# A nanobody against the helical face of a Coemansia YCII-related protein

The surface covered by this nanobody was mostly helical, with methionines and other nonpolar side chains lying among glutamates, an aspartate and lysines. It belonged to a YCII-related domain-containing protein from Coemansia, of which the sequence here may be a single domain. All structures and binding effects described below came from computation, and none from measurement.

Target sequence: MSAEAASPPSSAADDVPKKTFVVIVSDFKDAEALNRRLSVRQMHLAEATNRRKKGSLVSGGAILDSHDDGKMVGSALVMRADSKEQIIEMLMSDPYTMGKAWDLDTVQIYPYVEADF

Starting nanobody (VHH, 124 residues): EVQLVESGGGLVQPGGSLRLSCAASGRTSGIRAMGWYRQAPGKGRELVAGIGVLFGTTGYADSVKGRFTISRDNAKNTLYLQMNSLRPEDTAVYYCAFRKFLPEGSPKLYTEYWGQGTLVTVSS

Modelled complex:
């Protein structure tokens, strides 16, 4: 039972999300997409840090178009949530989406199990 | 089908405060992310602050962190931006935008709604 602001009664021990997903998303392809990504990158990294502390982000990084040039063209993430729908909601509120870097119409989300070694 | 109306802009002296509001009406179910953007004269539009519905997580551009606070009132379908310690470089038209999750099977994951903008002028 929780009385404050009608909080959900089933919400307990939510520090550890239950399911793991691999997420791949491309940036928009227009000439300004990289500039938009860079303009919100610090906001994105702050959010990523917060999600890592809460356990909803396991790892993440930029996809590059080449090791030689190193231009960022997307992201690959390992995330945890109760469902794919929750993953999509987290991506929709991410600074890279809100700042028009990620093109979420390209997103690929796969159920994932980490190898134990 | 979602209409957004910003209010609260105006002329203010440096160091002053303003509170922007963005009232949403229409078919608001499925809104999952909201943000404030601004566009200064001769510049592109930039994300100022954002908030997610599910986790309530907020983010801020470095230029406004510590001075601006984004918040929402779910019962009134209203997004706010409290702007304190305003500076001349904060002068811009401020826009709100809402992102609505589309049904499964749609060719896109979300659609986006924009307000008309509200002018904030900080005169030195």
């Amino acid at each position: 039972m929780s009385a404050e602001a009608a909080s959900p009664p089933s919400s307990a021990a939510d520090d550890v999300p239950k399911k793991t997903f691999v997420v791949i998303v491309s940036d928009f392809k227009d000439a300004e997409a990289l500039n938009r990504r860079l303009s919100v990158r610090q906001m994105h990294l702050a959010e990523a840090t917060n999600r890592r502390k809460k356990g909803s982000l396991v790892s993440g990084g930029a996809i590059l178009d080449s090791h030689d040039d190193g231009k960022m063209v997307g992201s690959a993430l390992v995330m945890r949530a109760d469902s794919k729908e929750q993953i999509i909601e987290m991506l929709m509120s991410d600074p890279y989406t809100m700042g028009k870097a990620w093109d979420l119409d390209t997103v690929q989300i796969y159920p994932y199990v980490e190898a134990d070694f | 089908e979602v209409q957004l109306v910003e209010s609260g802009g105006g002329l203010v002296q440096p160091g002053g405060s303003l509170r922007l509001s963005c009232a949403a009406s229409g078919r608001t179910s499925g809104i999952r992310a909201m943000g404030w953007y601004r566009q200064a004269p001769g510049k592109g539009r930039e994300l100022v602050a954002g908030i997610g519905v599910l986790f309530g997580t907020t983010g801020y551009a470095d230029s406004v962190k510590g001075r601006f606070t984004i918040s929402r009132d779910n019962a009134k379908n209203t997004l706010y931006l409290q702007m304190n310690s305003l500076r001349p470089e904060d002068t811009a038209v401020y826009y709100c935008a809402f992102r609505k999750f589309l049904p499964e099977g749609s060719p896109k994951l979300y659609t986006e709604y924009w307000g008309q903008g509200t002018l904030v002028t900080v005169s030195s």

Residues are numbered sequentially along each chain, not by an antibody scheme. Each candidate carried one swap in the binder and was compared with the incumbent, the best design up to that point.

## CDR1 and CDR3 at the acidic residues

The first candidate put tyrosine in place of Arg32 in CDR1 and ranked far worse than the starting design. The arginine had rested against target Glu89 and Met92, forming a salt bridge with the glutamate. With tyrosine, the complex could not be modelled reliably. A rigid, neutral ring may have been a poor substitute for a flexible, positive side chain beside an acidic residue.

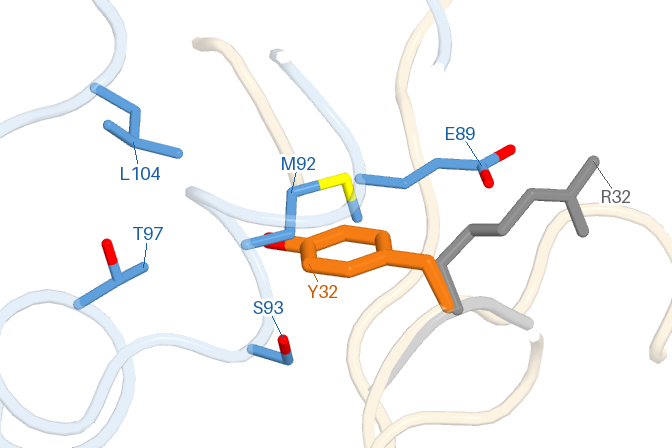
Tyrosine in place of Arg32, laid onto the earlier pose near target Glu89, Met92 and Ser93, with the old side chain gray, the new one orange and target residues blue. Dashes in these pictures mark polar contacts in a single prediction; the discussion ignores those that don't recur across predictions.

Valine in place of Pro107, in CDR3, was predicted to be harmless but brought no gain. Both side chains only grazed target Asp105, suggesting that the position contributed little to the interface. The starting design remained the incumbent.

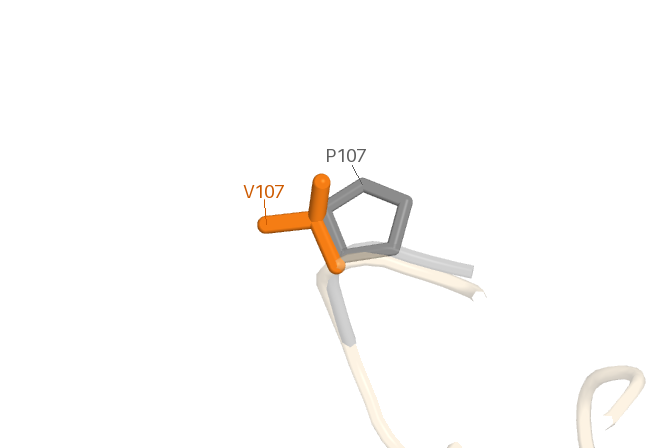
Valine in place of Pro107, with no target residue near enough to be drawn.

## Around target Met98 and Leu104

With serine in place of Gly50 in CDR2, the nanobody ranked worse. The glycine had made only marginal contact with target Met98, whereas serine sat directly against it. Elsewhere, binder Glu104 moved away from the like charge of target Glu85. Neither change looked unfavorable, but the hydroxyl may have crowded the methionine or been buried without a hydrogen-bond partner.

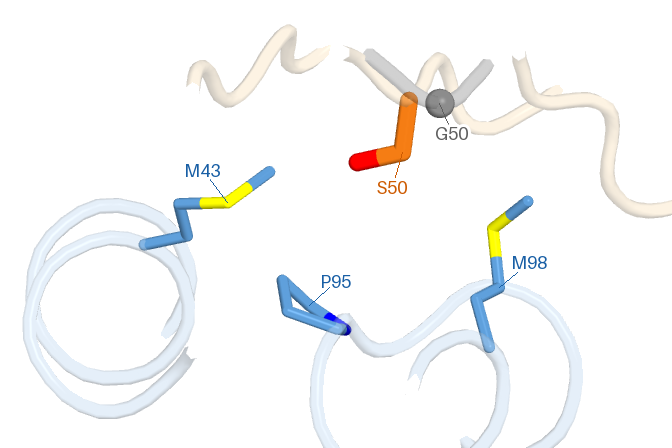
Serine in place of Gly50, with target Met43, Pro95 and Met98.

Phenylalanine in place of Leu109, in CDR3, was predicted to be helpful, and this candidate became the incumbent. Leucine had reached only target Leu104. The ring kept that contact and extended to target Ile88, Met92 and Val107, while a backbone hydrogen bond formed with target Asp105. It probably filled a hydrophobic hollow that leucine had left partly empty.

The rest of the interface adjusted too. Binder Val53 and Leu54 gained backbone hydrogen bonds to target Glu89, and binder Phe55 met target Gln86. Binder Arg32 lost its salt bridge, and binder Glu104 no longer lay close to target Glu85.

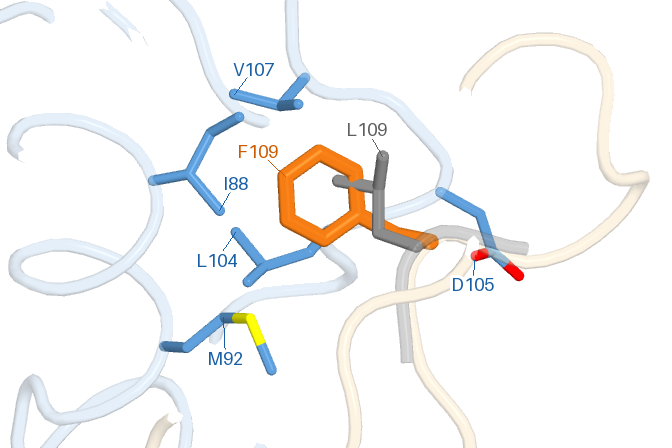
Phenylalanine in place of Leu109, with target Ile88, Met92, Leu104, Asp105 and Val107.

Leucine in place of Gly35, in CDR1, ranked far worse than the new incumbent. The glycine had lain just within reach of target Met98, and the leucine variant gave no dependable binding arrangement. As at position 50, the absence of a side chain may have been what left room for the methionine.

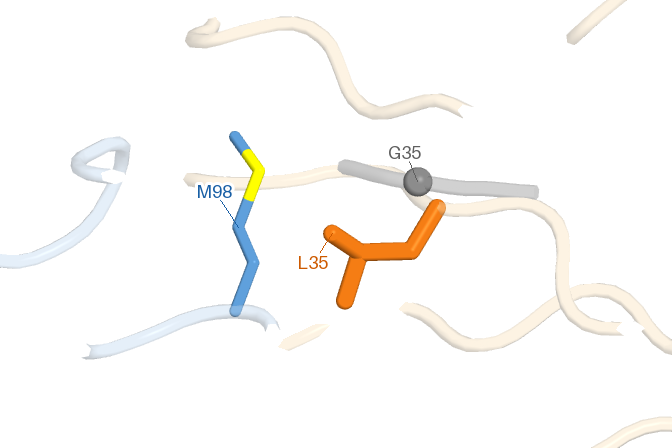
Leucine in place of Gly35, beside target Met98.

## CDR2 and CDR3 along the helices

The candidate with tyrosine in place of Leu54, in CDR2, was predicted to bind far more weakly. Leucine had lain against target Gln86 and Glu89, with a backbone hydrogen bond to the latter. No trustworthy placement emerged for the variant, so the cause was uncertain, though the longer, rigid side chain may not have fitted against the helix.

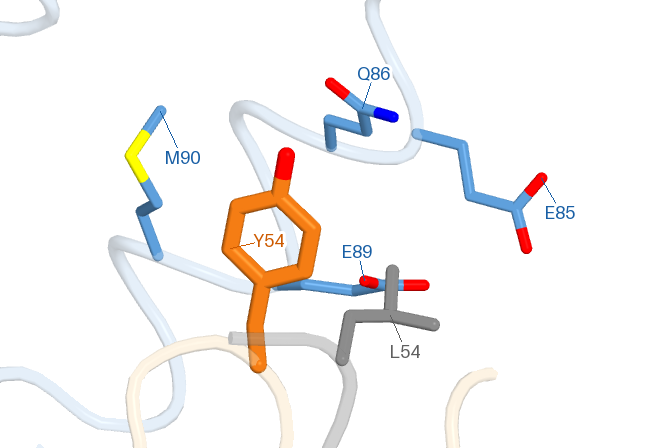
Tyrosine in place of Leu54, with target Glu85, Gln86, Glu89 and Met90.

Arginine in place of Tyr110, in CDR3, was predicted to be very harmful. The tyrosine had covered target Met92, Thr97 and Leu104, next to the patch occupied by binder Phe109. With arginine, the nanobody's position on the target became uncertain. The likely cost was losing a broad aromatic face and bringing a charge onto a largely nonpolar surface.

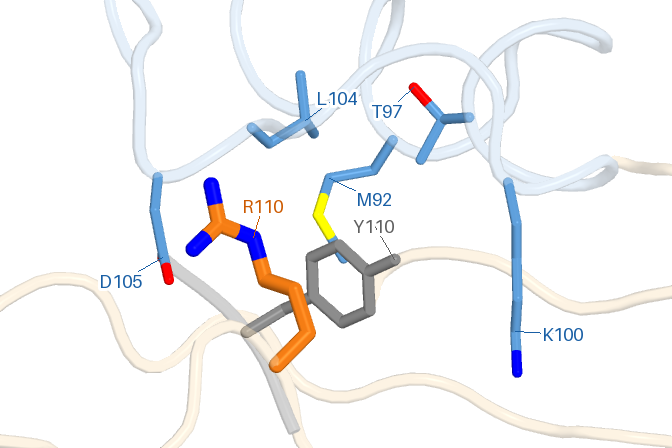
Arginine in place of Tyr110, with target Met92, Thr97, Lys100, Leu104 and Asp105.

Tryptophan in place of Phe55, in CDR2, also ranked far worse. Phenylalanine had contacted target Gln86 and Met90, while tryptophan lay against Gln86 and Glu89 and kept the backbone hydrogen bond to Glu89. The larger ring thus traded a methionine for a charged neighbor, plausibly a poor exchange for a hydrophobic group. A hydrogen bond gained between binder Arg99 and the backbone of target Thr97 did not compensate.

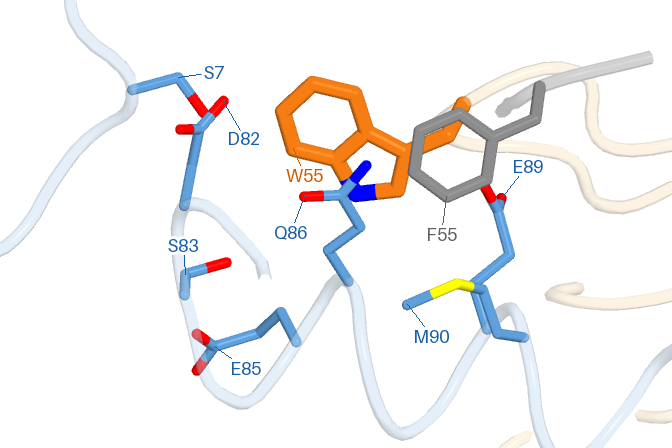
Tryptophan in place of Phe55, with nearby target residues including Gln86, Glu89 and Met90.

Next came tryptophan in place of Arg99, in CDR3, which was predicted to be harmful. Arginine had leaned on target Met98 and hydrogen-bonded to its backbone; tryptophan kept only the side-chain contact. Binder Phe109 gained contact with target Asp105, but binder Lys108 fitted less closely against that aspartate, binder Tyr110 left target Met92, and binder Phe55 lost its backbone bond to target Glu89. These scattered changes suggested that the bulky ring had disturbed the seating of the loops.

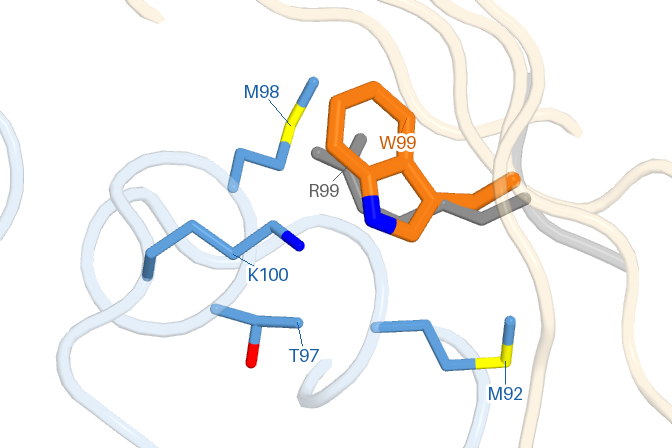
Tryptophan in place of Arg99, with target Met92, Thr97, Met98 and Lys100.

## Target Glu89, Met92 and their neighbors

Phenylalanine in place of Arg32 ranked far worse, with no credible model of the complex. In this incumbent, the arginine touched only target Met92 and had no salt bridge. Loss of that bridge therefore could not explain the result, and a poor fit for aromatic rings at this CDR1 position seemed more likely.

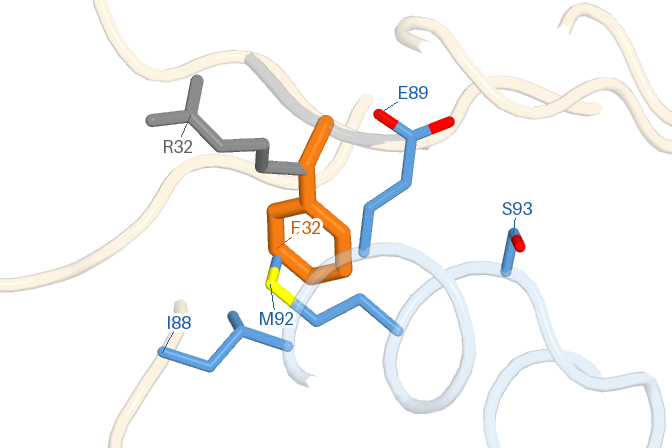
Phenylalanine in place of Arg32, laid onto the earlier pose near target Ile88, Glu89, Met92 and Ser93.

With isoleucine in place of Leu54, the nanobody was predicted to bind more tightly, and it took over as the incumbent. Isoleucine stayed against target Glu89 but gave up target Gln86, and binder positions 54 and 55 both lost their backbone hydrogen bonds to Glu89. In the framework, binder Leu47 gained contact with target Val40. These contacts did not readily explain the gain, though together with the tyrosine result it pointed to a compact aliphatic side chain here.

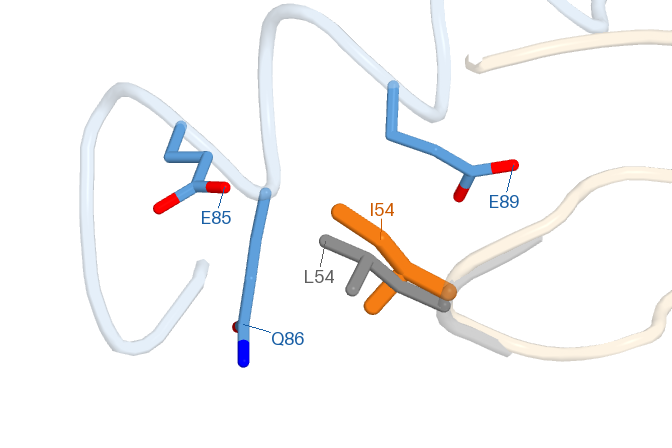
Isoleucine in place of Leu54, with target Glu85, Gln86 and Glu89.

Leucine in place of Arg99 ranked better, making an incumbent that carried Phe109, Ile54 and Leu99. The hydrogen bond to the backbone of target Met98 disappeared, and leucine only brushed target Met92, Thr97 and Met98. That bond was evidently dispensable. Removing a positive charge near target Lys100 may have helped, but tryptophan had removed it too, so leucine's smaller size probably mattered as well.

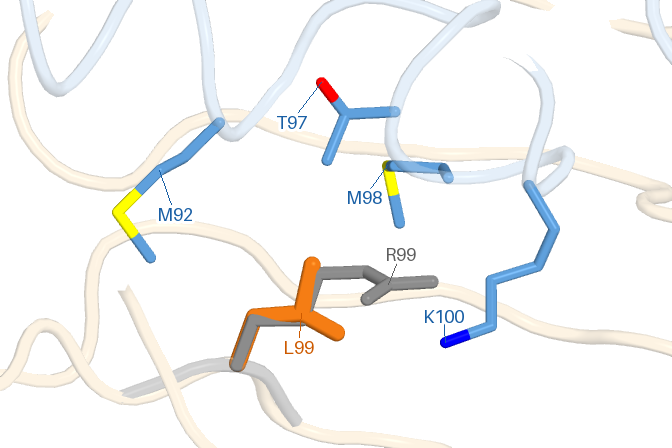
Leucine in place of Arg99, with target Met92, Thr97, Met98 and Lys100.

Proline in place of Arg32 was predicted to weaken binding. Arginine by then lay against both target Glu89 and Met92 again, and proline kept only Met92. Binder Leu99 settled closer to target Met92 and binder Glu112 closer to target Lys100. However, binder Glu104 lost a salt bridge that the incumbent made with target Lys84, and binder Lys108 eased away from target Asp105. Proline's short reach and constrained backbone may both have counted against it.

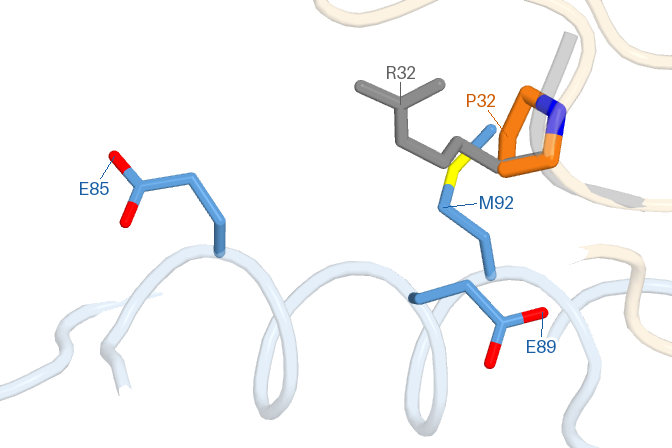
Proline in place of Arg32, with target Glu85, Glu89 and Met92.

## Basic side chains at target Asp105 and Glu89

Arginine in place of Lys108, in CDR3, ranked about level with the incumbent and was not carried forward. Either side chain lay along target Asp105 and formed a salt bridge with it, suggesting that the shared positive charge was what counted. New contacts from binder Ile54 to target Glu85 and from binder Phe55 to target Glu89 brought no clear benefit.

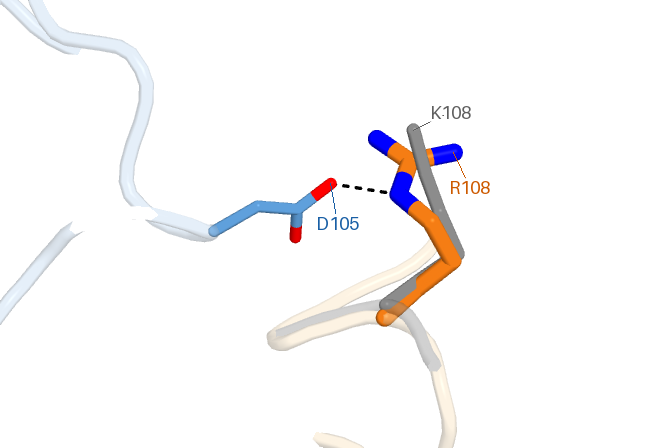
Arginine in place of Lys108, beside target Asp105.

Phenylalanine in place of Arg32, now in the design with Ile54 and Leu99, was again predicted to be very harmful. It replaced a side chain spanning target Glu89 and Met92, and the complex could not be placed with any certainty. The intervening swaps had apparently made the site no more accepting of an aromatic ring.

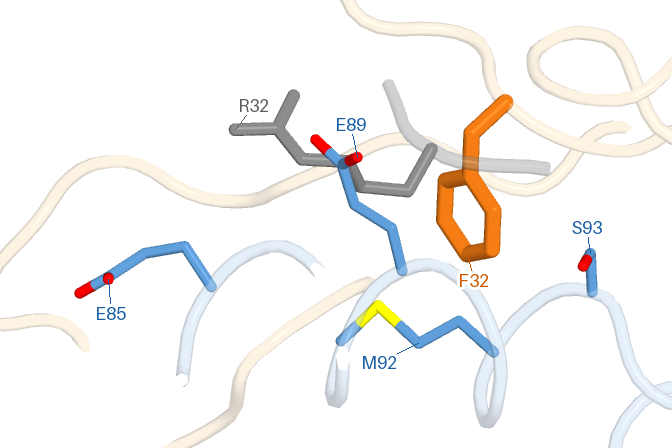
Phenylalanine in place of Arg32, with target Glu85, Glu89, Met92 and Ser93.

## The assembled interface

The best design overall had phenylalanine in place of Leu109, isoleucine in place of Leu54 and leucine in place of Arg99. It ranked far better than the starting nanobody, and its interface was predicted with confidence.

Final nanobody: EVQLVESGGGLVQPGGSLRLSCAASGRTSGIRAMGWYRQAPGKGRELVAGIGVIFGTTGYADSVKGRFTISRDNAKNTLYLQMNSLRPEDTAVYYCAFLKFLPEGSPKFYTEYWGQGTLVTVSS

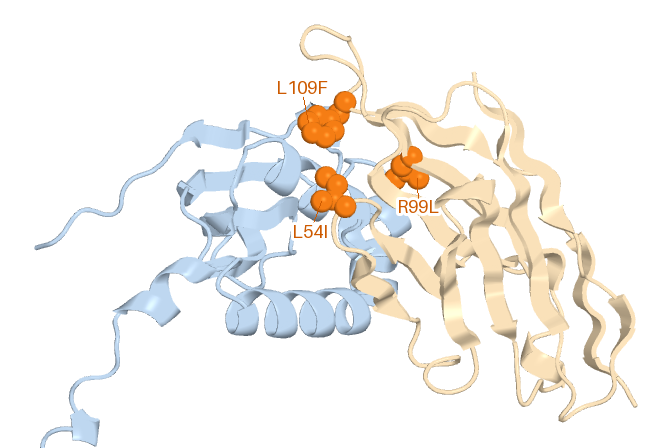
The final complex, with the target pale blue, the binder pale orange and the side chains that differ from the start as orange spheres.

## What this target wanted from a binder

The predictions favored aromatic cover for the hydrophobic patch at target Ile88, Met92, Leu104 and Val107, supplied by binder Phe101, Phe109 and Tyr110. Target Met98 was held by framework Tyr37 and Leu47, with the glycines at binder positions 35 and 50 best left alone. Along the helix bearing target Gln86, Glu89 and Met90, the preferred binder residues were isoleucine at 54, phenylalanine at 55 and the long, flexible arginine at 32. Position 99 did best with a modest aliphatic side chain.

Salt bridges joined binder Lys108 to target Asp105, binder Glu104 to target Lys84 and binder Glu112 to target Lys100. Only the first was probed directly, and arginine served about as well as lysine. The predictions argued against aromatic rings at binder positions 32 and 54, proline at 32, tryptophan at 55 and 99, and arginine at 110. Added bulk paid off only at 109, where there was a nonpolar surface to receive it.